The surface this binder covers is mostly helical, a run of hydrophobic side chains set among charged ones, with loops at the edges. It belongs to a hydroxylase from Agromyces, and the binder is a 68-residue, three-helix minibinder. Every structure and binding verdict here comes from prediction, not measurement.

The target sequence: MVFRSARRRQRTEPAGIRPRVSQTSLERADFTEFAPEPLAFLGQAACIQLEFFELLAKAVATSPGLAPKEGVSVVAGVALRRHHRLLDEVRAHDGDPVGIMQPFADATLEFREQIQGADWWELLLGIHIASGMLDDYFSHLAQALPRELRERVTELLAPDPRAAGVLEAEIERGIREVPGLGDRLALWGRSIVGDTLLVARSALRGSESGAGPGSGVEPVFTELIAEHTRRMDALGLTA

The starting binder: NKKEENILRGIYTLALDLLVAYRNGEKIDDEYMKEAFAYFPDPPDDEKEKEKVYKRFKKEYEAWAKHQ

Each mutant is built on and compared with the reference, the best design so far, beginning with this one.

Which way does affinity move with tyrosine 12 to histidine and aspartate 17 to glutamate? In the binder's first helix, Tyr12 rests against target Leu197 and Phe221 and hydrogen-bonds to Arg201, while Asp17 pairs with target Arg190. Predicted affinity falls sharply. The binder shifts, His12 meeting target Ile225 and Glu17 pairing with target Arg201. Histidine may be too small and polar here, though either substitution could be responsible.

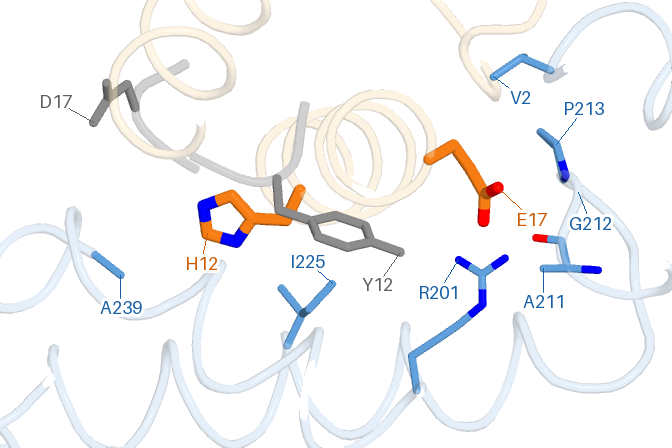
Tyrosine 12 to histidine and aspartate 17 to glutamate near target Arg201 and Ile225, with old side chains gray, new ones orange and target residues blue. These views use one predicted model apiece and draw its polar contacts as dashes; some don't hold up in repeat predictions, and the text doesn't count them.

Do tyrosine 12 to glutamate and leucine 16 to methionine gain binding? Leu16, a turn beyond Tyr12 and its hydrophobic patch, touches target Arg190 and Val193. No, the mutant loses much of its predicted binding. Glu12 keeps target Leu197 and forms a salt bridge with Arg201, and Met16 contacts target Val193, His228 and Ala239. A charge pair may be poor compensation for an aromatic ring.

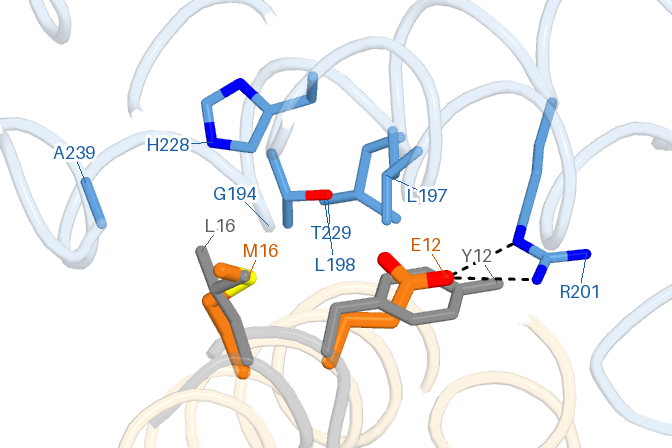
Tyrosine 12 to glutamate and leucine 16 to methionine, with target Leu197, Arg201 and His228.

Is complex formation favoured by lysine 2 to glutamine and lysine 66 to glutamine? Lys2 pairs with target Glu110, while Lys66, in the third helix, has no steady partner. Computed formation is essentially unaffected, and the reference stays. Gln2 loses the salt bridge and Gln66 grazes target Arg18. That bridge may be dispensable, or offset by new polar contacts elsewhere.

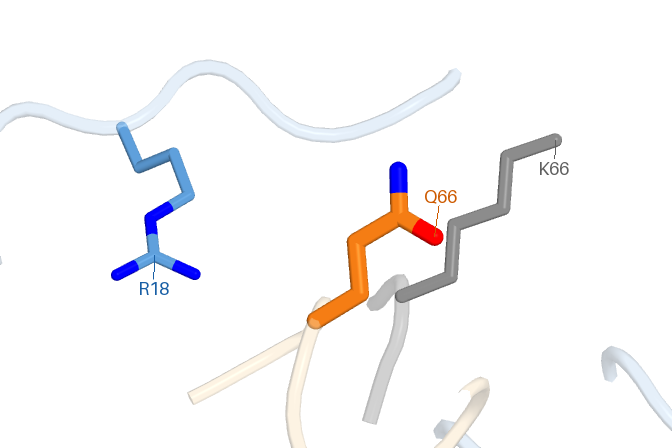
Lysine 66 to glutamine beside target Arg18.

How does binding compare after alanine 36 to glycine and histidine 67 to glutamate? Ala36, in the second helix, touches target Phe3, and His67, in the third, touches target Thr222. Modelled binding is far weaker. Both contacts vanish and the binder shifts. Glycine may loosen its helix, and glutamate may pack less well than the histidine ring.

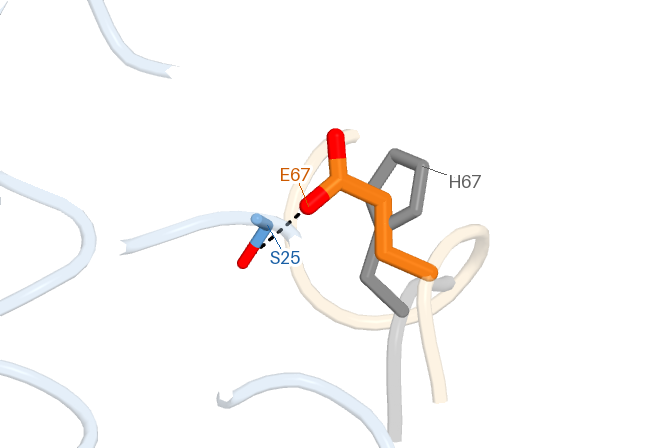
Histidine 67 to glutamate near target Ser25, with the old binder overlaid on the new pose.

Is the binder improved by arginine 23 to serine and histidine 67 to phenylalanine? Arg23, late in the first helix, lies against target Thr229 and pairs with Asp233; His67 meets target Thr222. It appears not, as predicted binding worsens. Phe67 spreads over a wider patch, including target Pro19, Val21 and Ala226, but Ser23 holds nothing. The loss at 23 may outweigh the added packing.

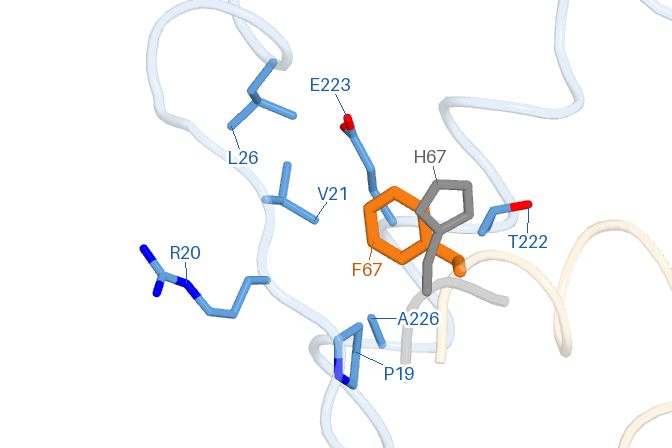
Histidine 67 to phenylalanine among target Pro19, Val21, Thr222 and Ala226.

Where does affinity go with leucine 8 to aspartate and tyrosine 12 to serine? These first-helix neighbours together cover target Leu197, Leu198, Arg201 and Phe221. Steeply downward, the prediction says. The binder moves, and both new side chains only skim the surface. Short polar groups probably cannot cover so greasy a patch.

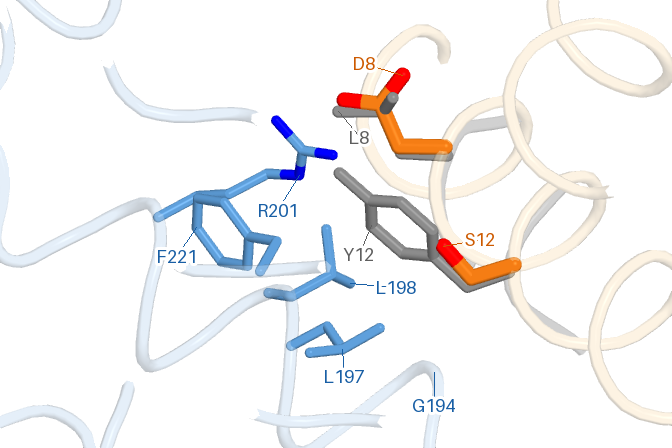
Leucine 8 to aspartate and tyrosine 12 to serine, facing target Leu197, Leu198 and Phe221.

Do aspartate 17 to alanine and glutamate 60 to phenylalanine favour the complex? Asp17 pairs with target Arg190, whereas third-helix Glu60 sits near the like charge of target Glu218. The modelled complex is strongly disfavoured. Ala17 finds target Phe3, and Phe60 meets target Glu218 and Phe221, but binder Val20, Trp64 and His67 each lose a contact as the pose shifts. The new packing seems to come at the expense of the old.

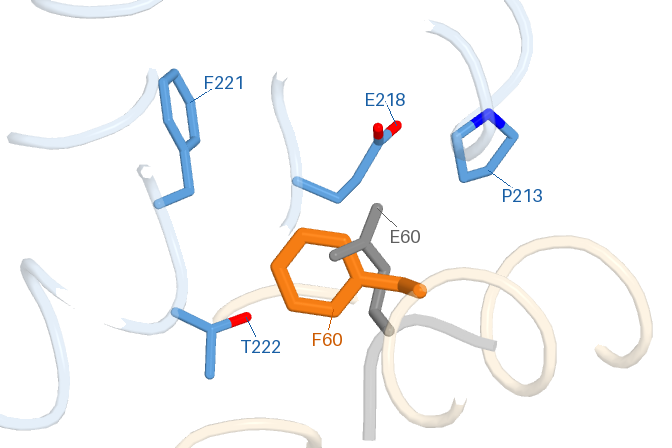
Glutamate 60 to phenylalanine beside target Glu218 and Phe221.

How does a mutant with glycine 25 to aspartate and tryptophan 64 to tyrosine bind? Gly25 is a loop residue without a steady partner, while third-helix Trp64 lies against target Leu197, Thr222 and Ile225. It is predicted to bind more weakly than the reference. Tyr64 loses Leu197, plausibly because its ring is smaller. Asp25 makes no lasting contact, but could strain the loop.

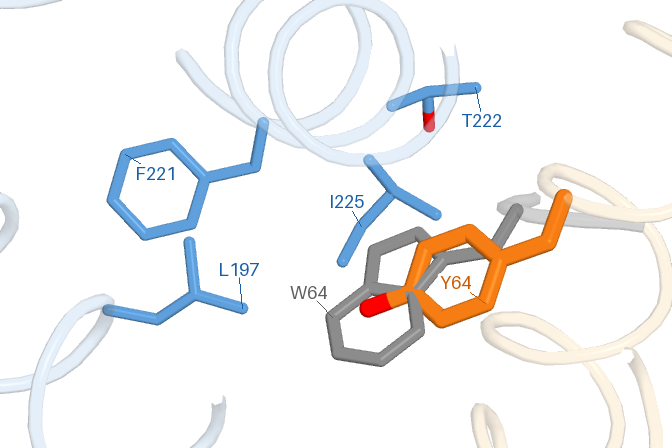
Tryptophan 64 to tyrosine, with target Leu197, Thr222 and Ile225.

Do glutamate 26 to aspartate and tyrosine 32 to tryptophan improve the binder? Loop residue Glu26 touches target Arg7, and second-helix Tyr32 touches target Phe3. Apparently not: computed binding declines. Trp32 reaches both target residues while Asp26 nearly lets go. The binder also shifts and Tyr12 loses its hydrogen bond to target Arg201, which may explain the cost.

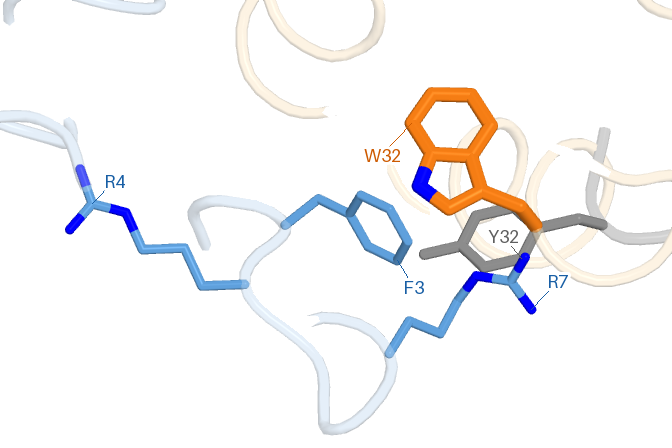
Tyrosine 32 to tryptophan near target Phe3 and Arg7.

Should leucine 14 to phenylalanine with arginine 23 to glutamine count as a gain? First-helix Leu14 brushes target Phe3, and Arg23 engages target Thr229 and Asp233. No, the expected loss of binding is large. Phe14 has no steady contact, and Gln23 hydrogen-bonds to Thr229 without replacing the salt bridge. Losing the charge may contribute to a shift that takes binder Trp64 off target Leu197 and Ile225.

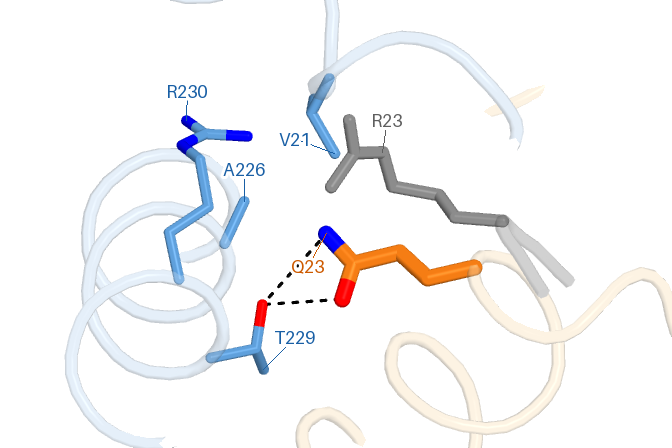
Arginine 23 to glutamine near target Thr229, with the old binder overlaid on the new pose.

Is the complex favoured or disfavoured by arginine 9 to isoleucine and aspartate 17 to asparagine? These first-helix residues form salt bridges with target Asp195 and Arg190, respectively. Neither, by prediction, so the reference stands. The binder sits differently, however, with Ile9 against target Thr222, Ile225 and Ala226, and Asn17 hydrogen-bonded to the backbone of target Gly16. The tie therefore says little about those bridges in the original arrangement.

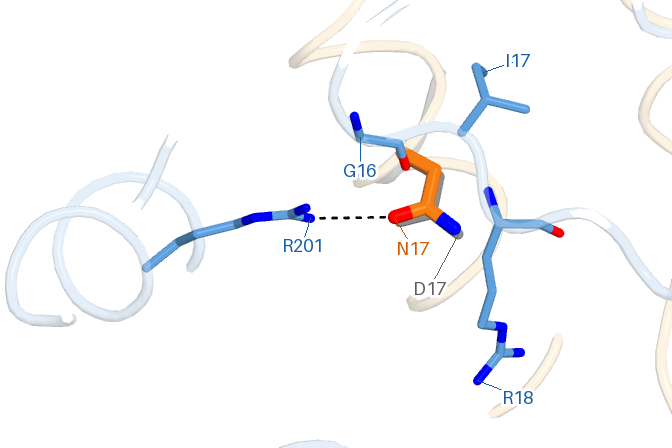
Aspartate 17 to asparagine near target Gly16 and Ile17, with the old binder overlaid on the new pose.

How do arginine 56 to tyrosine and glutamate 62 to lysine affect binding? In the third helix, Arg56 lies close to another positive charge, target Arg201, and Glu62 has no steady partner. The mutant is predicted to bind more tightly and becomes the reference. In a shifted pose, Tyr56 rests against target Pro213 and Glu218, hydrogen-bonding to the latter, while Lys62 stays unengaged. Trading repulsion for contact is the likely benefit, though neither substitution is tested alone.

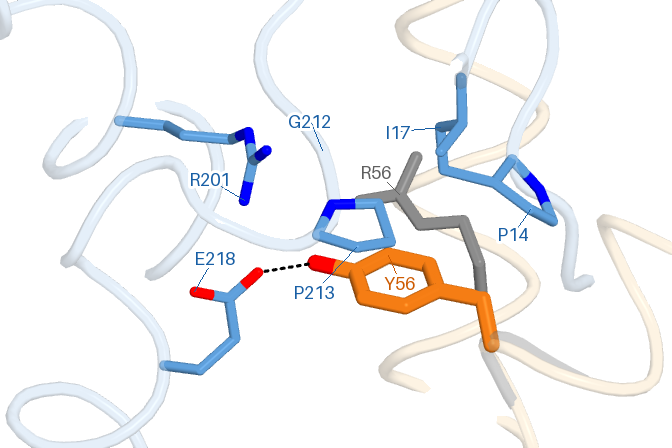
Arginine 56 to tyrosine near target Arg201, Pro213 and Glu218, with the old binder overlaid on the new pose.

Which direction does affinity take with isoleucine 11 to valine and arginine 23 to lysine? First-helix Ile11 makes no lasting contact, and Arg23 still meets target Thr229 and Asp233. Predicted affinity moves upward, and both substitutions join the reference. Lys23 keeps the salt bridge and leans on target Thr238, while the binder shifts and Tyr12 gains target Gly194. Lysine may preserve the charge with a better fit, although Val11 could help indirectly.

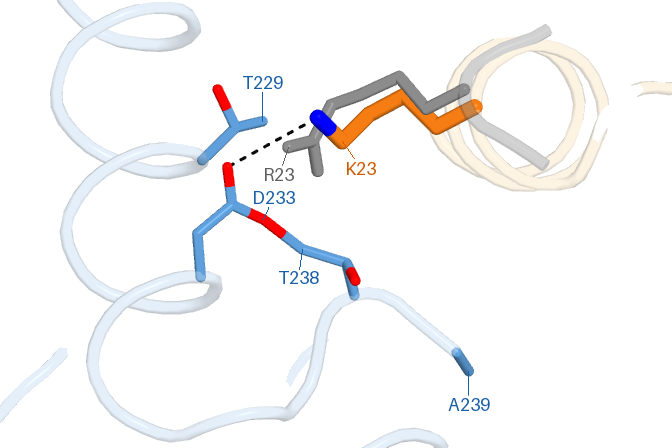
Arginine 23 to lysine, with target Thr229, Asp233 and Thr238.

Is binding gained with lysine 50 to asparagine and glutamate 60 to asparagine? Both sit in the third helix, Lys50 without a partner and Glu60 against target Glu218 despite their like charges. No, computed binding drops. Asn50 remains unengaged, Asn60 hardly reaches Glu218, and Tyr12 slips off target Gly194, though Asp17 regains a bridge to target Arg190 that the reference lacks. Packing may matter more here than relieving repulsion.

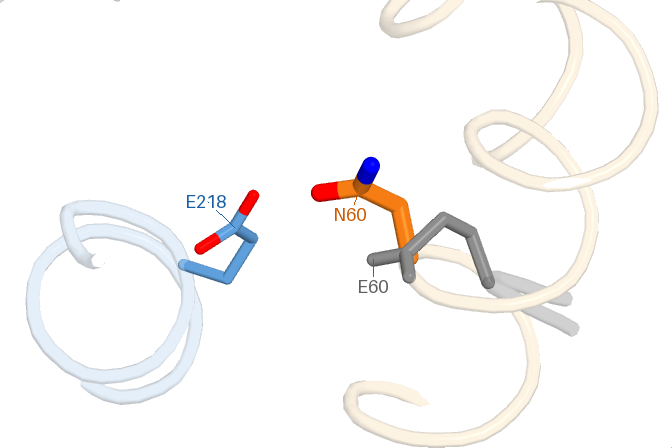
Glutamate 60 to asparagine beside target Glu218.

Is the design improved by proline 41 to leucine and histidine 67 to glutamine? Pro41 sits in a loop with no steady target contact, and His67 touches target Thr222. It seems not, for predicted binding is far worse. No reliable placement of the binder emerges, so contacts cannot explain the result.

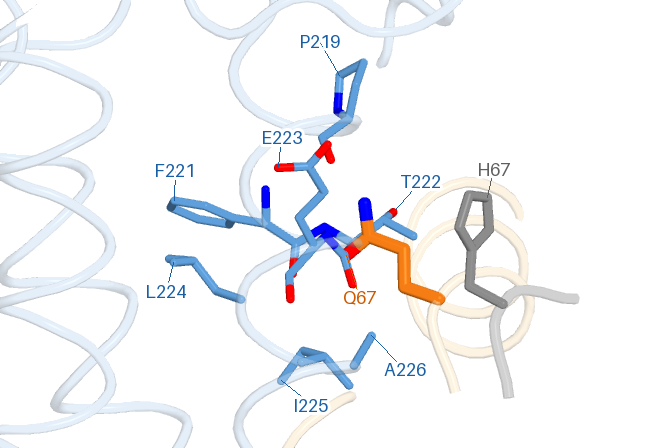
Histidine 67 to glutamine near target Thr222 and Glu223, with the mutant overlaid on the reference's pose.

The best design overall, predicted to bind better than the start, carries isoleucine 11 to valine, arginine 23 to lysine, arginine 56 to tyrosine and glutamate 62 to lysine: NKKEENILRGVYTLALDLLVAYKNGEKIDDEYMKEAFAYFPDPPDDEKEKEKVYKYFKKEYKAWAKHQ

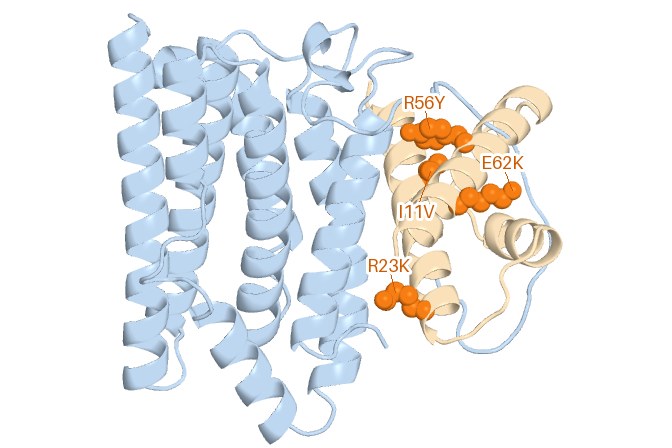
The final complex, with the target pale blue, the binder pale orange and side chains that differ from the start as orange spheres.

The predictions favour an interface carried by the binder's first and third helices. Hydrophobic Leu8, Leu16 and Val20 and the large aromatics Tyr12 and Trp64 cover the target's helical surface, with His67 against target Thr222. Position 23 seems to want a positive charge facing target Asp233, with lysine in the best design, and position 56 an uncharged ring that can hydrogen-bond to target Glu218.

Because substitutions come in pairs, the warnings are inferences: avoid small or charged residues at 12, a neutral side chain at 23 and a smaller ring at 64. Be wary, too, of replacing Glu60 or His67, since every mutant that does so is predicted to bind worse, even when it adds contacts.